# Minibinder replacements against the Asticcacaulis tail protein

Target, tail protein from Asticcacaulis: METQTVTLSAPIKRGDNEITELTLRKPKGGELRGLSMAQIQMGDVNTHITLIPRIASPVVTEQDMAAMESDDLADVIDTAVGFFMTKAARGLLRNPSTN

Starting binder: SRELARRVYELARRLRREAILAGEGSPRYRSLRSVYARLAPEIFGEPVESLPPERVEEMIAEAERVLAQ

Modelled complex:
């Protein structure tokens, strides 16, 4: 299962604990249902507020996403968009040892 | 070349991020999204390195221009 991890500069509060890191998995057809691929690829905030809760661990809600600091949100969206880039594009932006 | 392709992909990520940070209601949003939309098919479909170098350089110049505004 392809996954990528994102560190949050402003943790999400969960009772006495904090979520400081989200692990996203590559979306499958079920997680994409009802969403526009064009909007996902464009980084549309409303679309990603819906998508990210479907693919993130630990569990986060749409309300958690909506309350996220904009720079953290941009980082999470960037990570999610990366799953849809070609392997060539991803290889050029990262260390090629993970080809 | 691979260096030009890497530059395009990096600029595309910056365009997307800047549009997110600028917000849908800002004057910059439309400009950033317009340039990004032009690059998106190249990022998610055909590899940039397969395009003529002058086409890639035009994409870079356009992205750099709007990011500088």
């Amino acid at each position: 299962m392809e996954t990528q991890t994102v560190t949050l500069s402003a943790p999400i509060k969960r009772g006495d604990n904090e979520i400081t890191e989200l692990t996203l998995r590559k979306p499958k057809g079920g997680e994409l249902r009802g969403l526009s691929m064009a909007q996902i690829q464009m980084g549309d905030v409303n679309t990603h507020i819906t998508l990210i809760p479907r693919i993130a661990s630990p569990v986060v809600t749409e309300q958690d996403m909506a309350a996220m600091e904009s720079d953290d949100l941009a980082d999470v969206i960037d990570t999610a968009v990366g799953f849809f880039m070609t392997k060539a594009a991803r290889g050029l932006l990262r260390n090629p040892s993970t080809n | 070349s691979r260096e030009l392709a890497r530059r395009v992909y990096e600029l595309a990520r910056r365009l997307r991020r800047e549009a997110i940070l600028a917000g849908e209601g800002s004057p910059r949003y439309r400009s950033l999204r317009s340039v990004y939309a032009r690059l998106a098919p190249e990022i998610f479909g055909e590899p940039v390195e397969s395009l003529p170098p002058e086409r890639v350089e035009e994409m870079i110049a356009e992205a750099e221009r709007v990011l500088a505004q």

Every structure and binding outcome here came from computation rather than experimental measurement.

## Y29→S/A37→S

When the binder underwent Y29→S/A37→S, its complex was predicted to form more readily, and the mutant became the incumbent. Both positions lay in the binder's second helix: 29 had no steady contact before or after, while S37 rested against target M42 as alanine had. Elsewhere, binder R33 gained hydrogen bonds to the target backbone at M42 and G43, and binder E24 reached target V45, although the first helix lost contacts with target L92 and L93. The new bonds may explain the gain, but neither replacement could be credited separately.

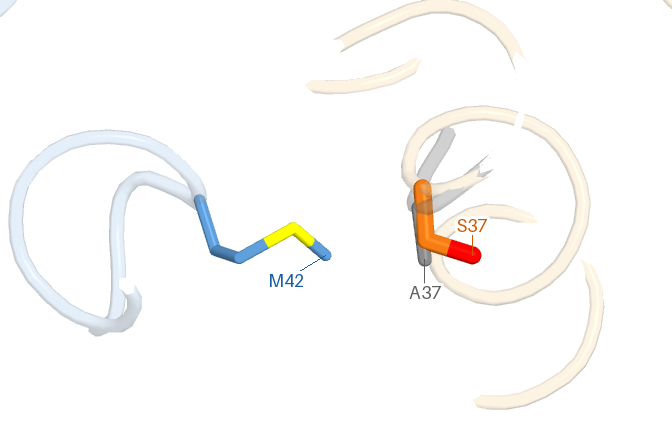
Binder A37→S beside target M42, with the old side chain gray, the new one orange and target residues blue. Each close-up shows one of several predicted models, with close polar atoms joined by dashes; the description keeps to bonds found in a majority of the models.

## L21→I

Honestly, the L21→I mutant looked like a wash in the predictions, and the incumbent stayed. This first-helix side chain traded contact with target S70 for D71, suggesting that either branched hydrocarbon suited the site.

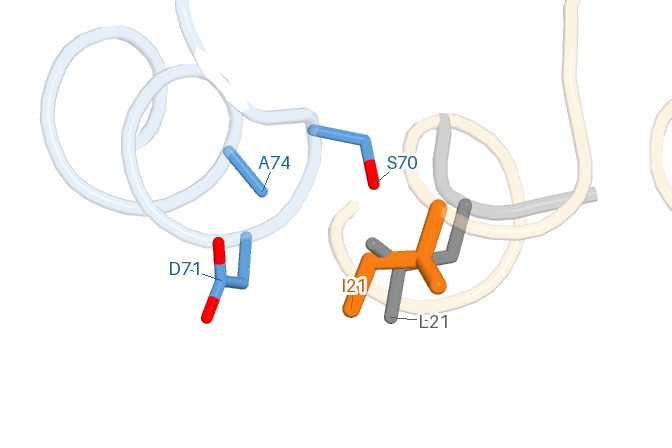
Binder L21→I with target S70, D71 and A74.

## E46→G

Judged against the incumbent, the E46→G mutant had a firmer predicted hold, and it was carried forward. Neither residue at this binder loop position made steady contact. Binder Y9 gained target M85, while binder I43 lost both that contact and a backbone hydrogen bond to target T86. Glycine may have let the loop settle differently, but the contacts did not clearly explain the gain.

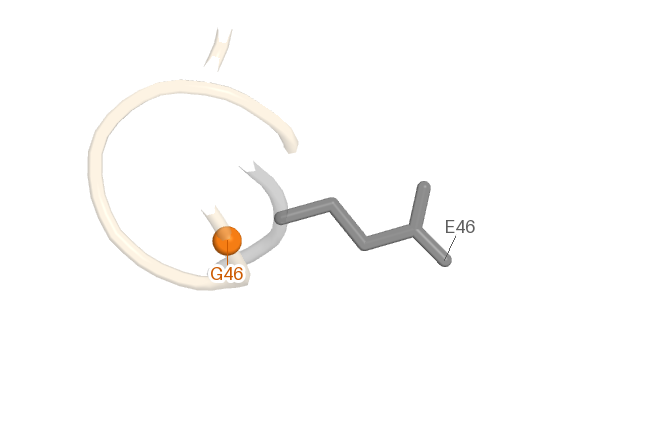
Binder E46→G, with no target residue near enough to draw.

## A5→M/R13→K/R33→T

The binder bearing A5→M/R13→K/R33→T was predicted to engage the target far less tightly than the incumbent. In the first helix, position 5 still only grazed target L92, and K13 preserved the salt bridge to target D78. Binder T33 still touched target M42 but lacked arginine's hydrogen bonds to the M42 and G43 backbone, making the shorter side chain the likeliest culprit.

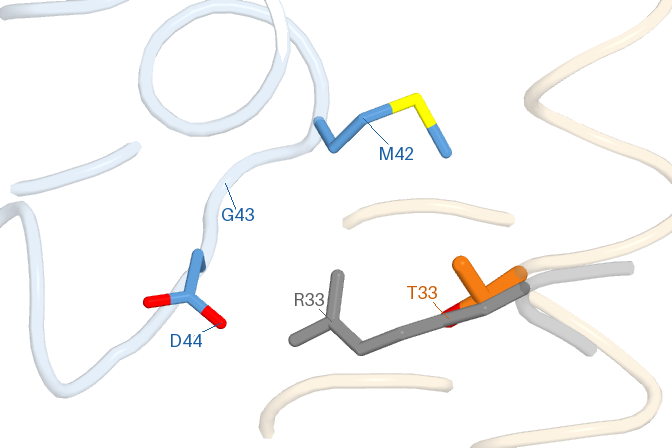
Binder R33→T with target M42, G43 and D44.

## A40→L

The model's verdict on A40→L was essentially unaltered binding, so it was not kept. Alanine in the binder's second helix had made no steady contact, whereas leucine reached target Q41 and M42. The larger side chain fitted, but the added contact brought no evident benefit.

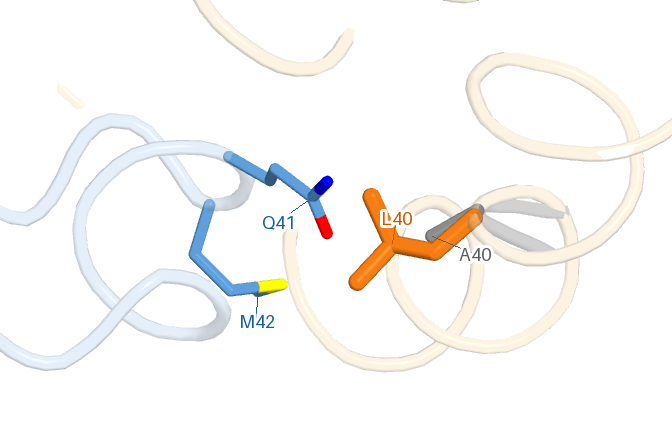
Binder A40→L with target Q41 and M42.

## R17→Y/R33→L/F44→L

Introduced into the incumbent, R17→Y/R33→L/F44→L was a major predicted setback, leaving no reliable bound arrangement. Binder R17 had formed a salt bridge with target D75, R33 had bonded to the target backbone, and F44 had lain against target Q41, V81, F84 and M85. Removing two positive charges and an aromatic ring plausibly undermined several anchors at once.

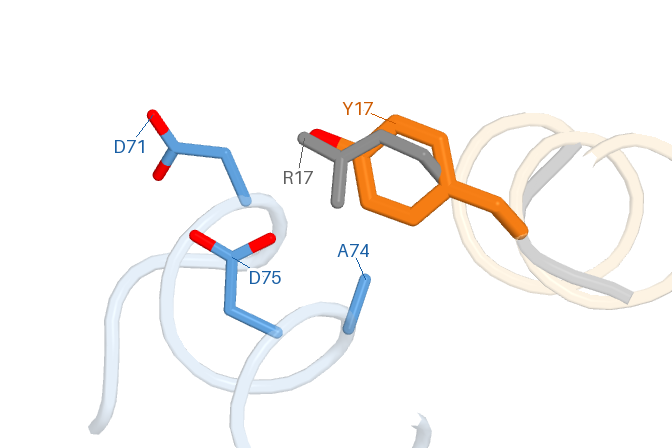
Binder R17→Y, laid onto the earlier design's pose, with target D71, A74 and D75.

## R17→E

With R17→E, the complex was predicted to form less readily. Arginine in the binder's first helix had touched target A74 and paired with D75; glutamate instead put a negative charge near target D75 and D78. Exchanging attraction for repulsion at this acidic patch probably caused the decline.

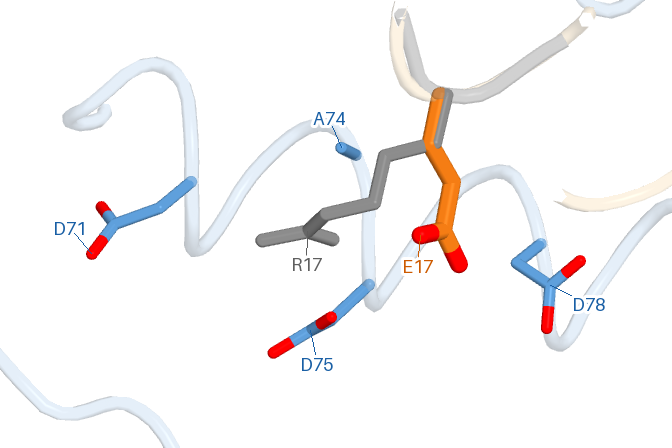
Binder R17→E with target D71, A74, D75 and D78.

## R16→H/Y36→F

Frankly, R16→H/Y36→F looked like a long step backward in the model. Binder H16 gained hydrogen bonds to the target backbone at Q41 and M42 but lost arginine's salt bridge to target D78. Binder F36 stayed against target M42 yet, lacking a hydroxyl, gave up tyrosine's bond to the Q41 backbone. Either loss could have mattered, and the new bonds apparently did not compensate.

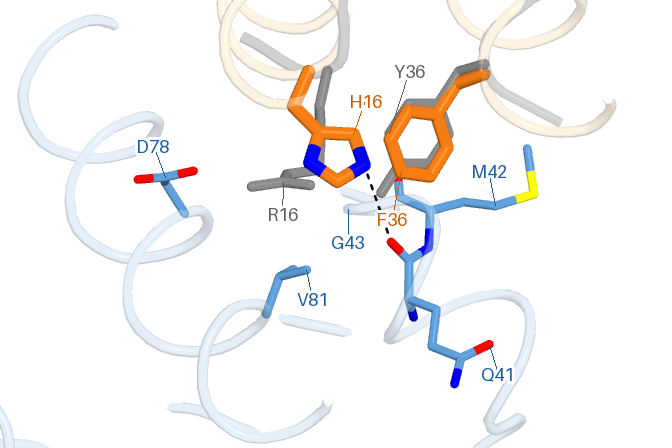
Binder R16→H/Y36→F with target Q41, M42, G43, D78 and V81.

## L21→N/R33→I

Against the incumbent, the L21→N/R33→I mutant's computed hold was far looser. Polar binder N21 only brushed target S70, where leucine had rested. Binder I33 retained contact with target M42, but its hydrocarbon side chain could not reproduce arginine's hydrogen bonds. This again implicated position 33 without isolating it.

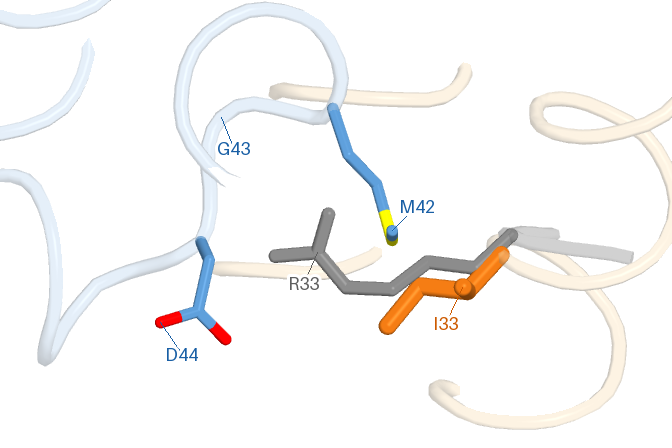
Binder R33→I with target M42, G43 and D44.

## L21→A

The binder carrying L21→A was expected to engage the target less tightly than the incumbent. Alanine lost the contact with target S70, and neighboring binder I20 lost target I77, although binder R17 gained a salt bridge to target D78. Given the tolerance for isoleucine, position 21 seemed to need nonpolar bulk more than one exact shape.

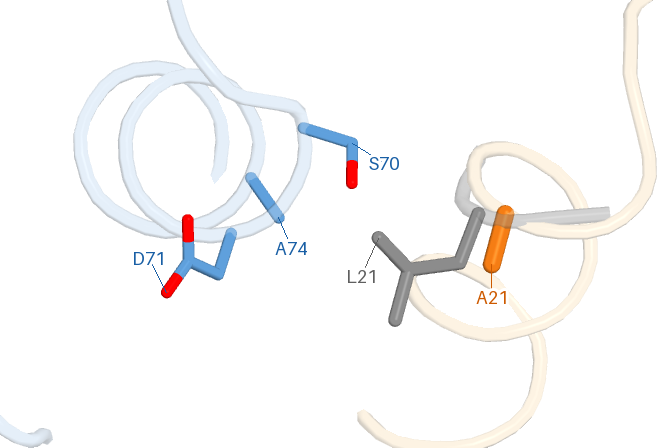
Binder L21→A with target S70, D71 and A74.

## R13→M/Y36→V

For R13→M/Y36→V, the model returned severely impaired binding. Binder M13 still touched target L93 but had no charge to pair with target D78. Binder V36 still met target M42 but lost the hydrogen bond to the Q41 backbone, and binder R33 lost its hold on M42. Nonpolar contact seemed a poor substitute for these polar links, though the blame could not be divided.

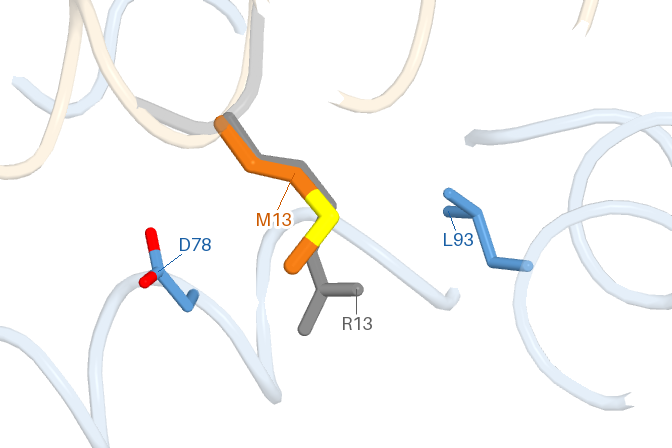
Binder R13→M with target D78 and L93.

## E24→L

Placed in this binder, E24→L was a predicted setback. The loop glutamate had sat near the like charge of target D44, but it had also touched target V45 and hydrogen-bonded to its backbone. Leucine merely skimmed target N46, and binder R33 lost both its bonds to the target backbone. Those losses apparently outweighed any relief of repulsion.

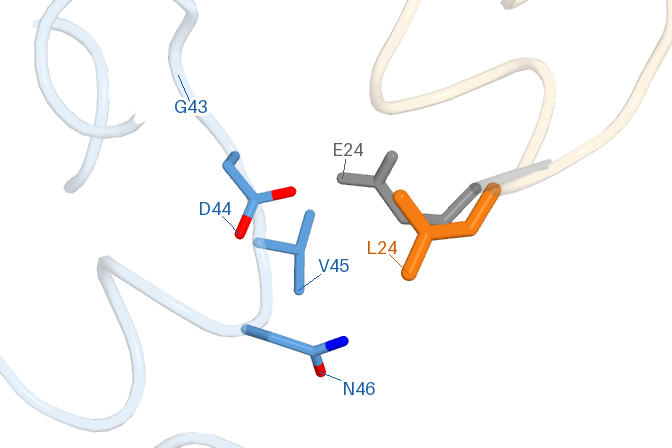
Binder E24→L with target G43, D44, V45 and N46.

## L21→I/L39→Q/A40→L

Once the binder took on L21→I/L39→Q/A40→L, the complex was predicted to form more readily, and this mutant became the incumbent. Binder I21 lightly touched target S70, D71 and A74, while L40 again reached target Q41 and M42. Position 39, in the second helix, had no steady contact as leucine or glutamine. Since L21→I and A40→L had each been neutral alone, the gain could have come from Q39 or from the combination; the contacts did not settle which.

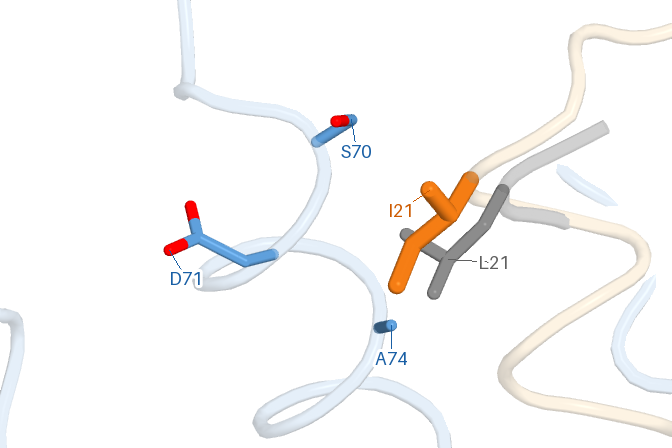
Binder L21→I with target S70, D71 and A74.

## Y9→N/F44→W/E49→N

In all honesty, Y9→N/F44→W/E49→N looked like a large predicted step backward, with no dependable placement on the target. Binder Y9 had covered target M85, A89 and L92, and F44 had occupied the adjoining, largely nonpolar patch, while loop residue E49 had only grazed target L92. Shrinking one ring to a polar side chain and enlarging the other may have spoiled the fit.

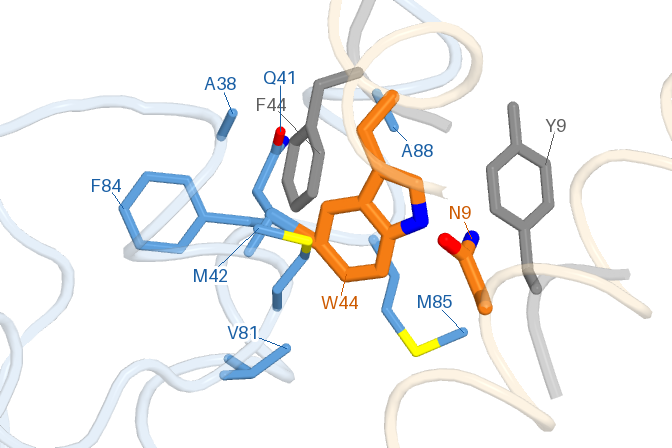
Binder F44→W/Y9→N with target A38, Q41, M42, V81, F84, M85 and A88.

## R16→Y/L40→F/E49→D

Compared with the incumbent, R16→Y/L40→F/E49→D had a much looser predicted hold, and its position on the target was uncertain. Tyrosine could not supply binder R16's salt bridge to target D78, and phenylalanine at 40 may have crowded target Q41 and M42. Shortening the binder's peripheral E49 seemed a less likely cause, but none of the three was isolated.

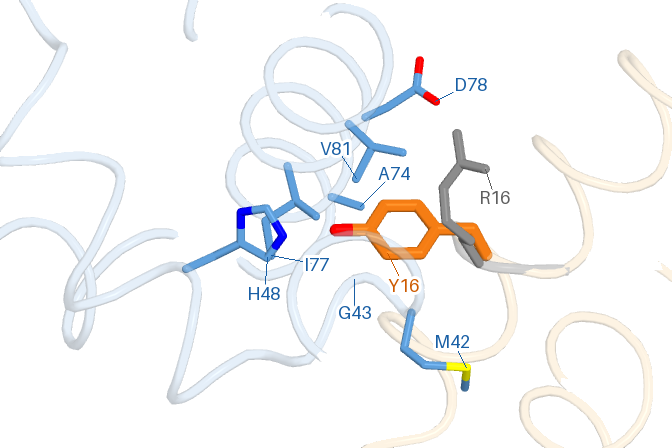
Binder R16→Y, laid onto the earlier design's pose, with target M42, G43, H48, A74, I77, D78 and V81.

## Y9→F/R17→P/I43→N

The binder bearing Y9→F/R17→P/I43→N was modelled as engaging far less tightly than the incumbent, and no trustworthy complex emerged. Binder F9 retained an aromatic ring, and I43 had made only slight contact with target M85. Proline at 17 was the strongest suspect, because it removed the charge facing target D75 and tends to disrupt helices.

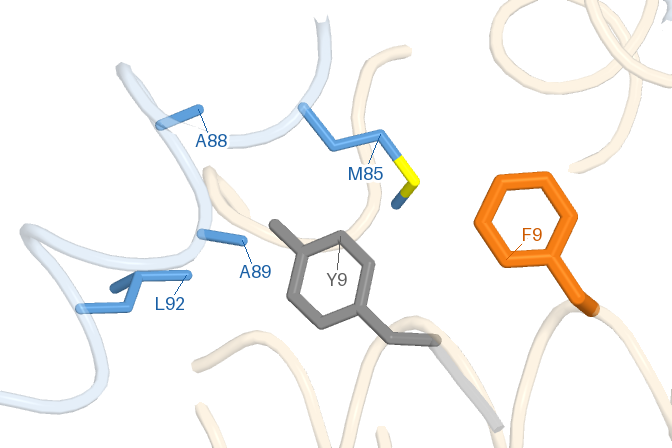
Binder Y9→F, laid onto the earlier design's pose, with target M85, A88, A89 and L92.

## R13→K

Model output for R13→K showed essentially unchanged binding, and the incumbent remained. Lysine kept the salt bridge to target D78 and added contact with target L93. Either positive side chain apparently served, which suggested that this replacement had not driven the decline of A5→M/R13→K/R33→T.

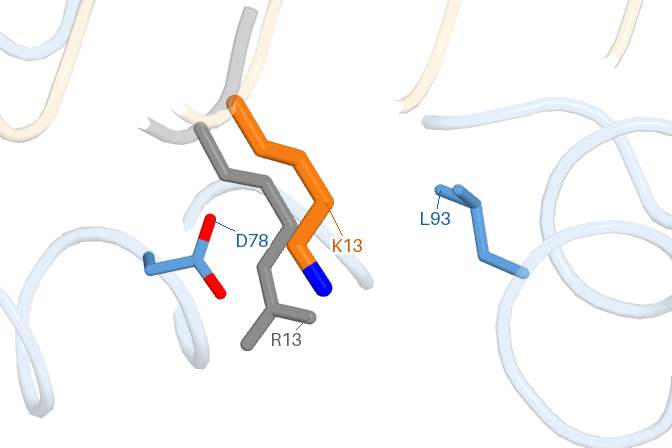
Binder R13→K with target D78 and L93.

## E24→L in the I21/Q39/L40 background

Introduced into the newer incumbent, E24→L was again a setback for predicted binding. Leucine now rested against target V45 but could not hydrogen-bond to its backbone, and binder R33 lost its bond to target G43. In both backgrounds, glutamate seemed to support a polar network that leucine could not.

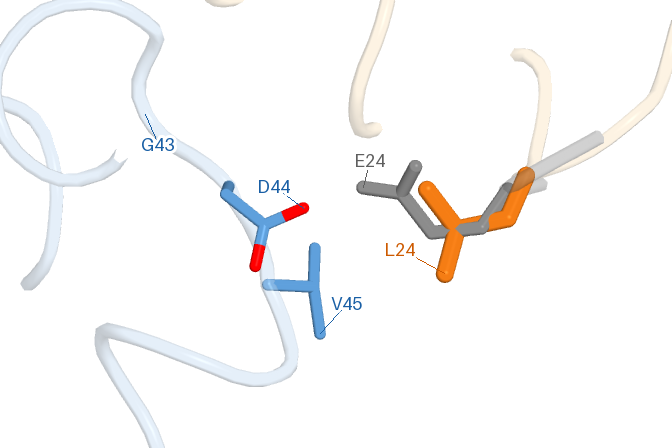
Binder E24→L with target G43, D44 and V45.

## I43→W

After I43→W, the complex was predicted to form far less readily. Isoleucine in the binder's second helix had just reached target M85, whereas tryptophan made no steady contact. Neighboring binder F44 lost target F84 and M85, and binder Y36 shifted its hydrogen bond from target Q41 to M42. The bulky ring probably unsettled its neighbors.

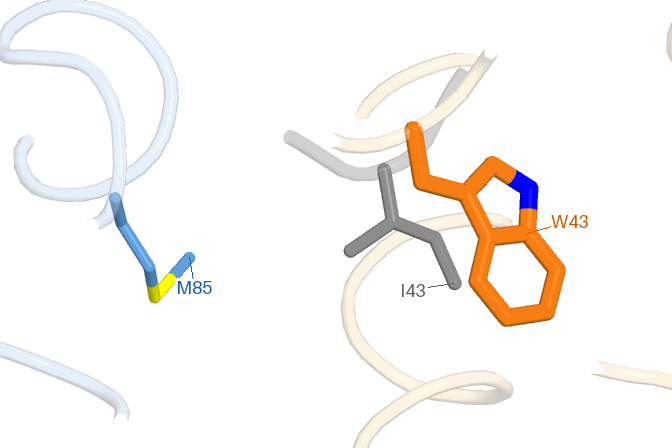
Binder I43→W with target M85.

## What the predictions favored

The best design carried L21→I/Y29→S/A37→S/L39→Q/A40→L/E46→G. It ranked far above the start, with a confidently predicted interface.

Final binder: SRELARRVYELARRLRREAIIAGEGSPRSRSLRSVYSRQLPEIFGGPVESLPPERVEEMIAEAERVLAQ

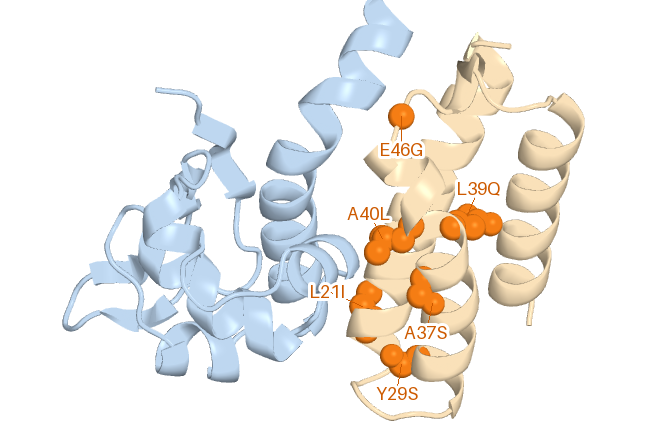
The final complex, with the target pale blue, the binder pale orange and side chains that differ from the start as orange spheres.

The predictions favored positive side chains at binder positions 13, 16 and 17, facing target D75 and D78, with lysine acceptable at 13. Along target Q41 to V45, they favored hydrogen bonds to the backbone from binder E24, R33 and Y36, with S37 and L40 resting against target M42. The evidence for R16, R33 and Y36 came only from combined replacements.

Nonpolar coverage came from binder Y9 and F44 over the target's V81 to L92 stretch, and from I20, never varied, against target V45, A74 and I77. Position 21 did best with leucine or isoleucine.

The single replacements argued against a negative charge at binder position 17, alanine at 21, leucine at 24 and tryptophan at 43. Every improving mutant included a small or polar residue placed at a position without steady target contact (29, 39 or 46), although only E46→G was isolated. Overall, the predictions favored such changes around the interface while keeping its salt bridges, hydrogen bonds and aromatic contacts intact.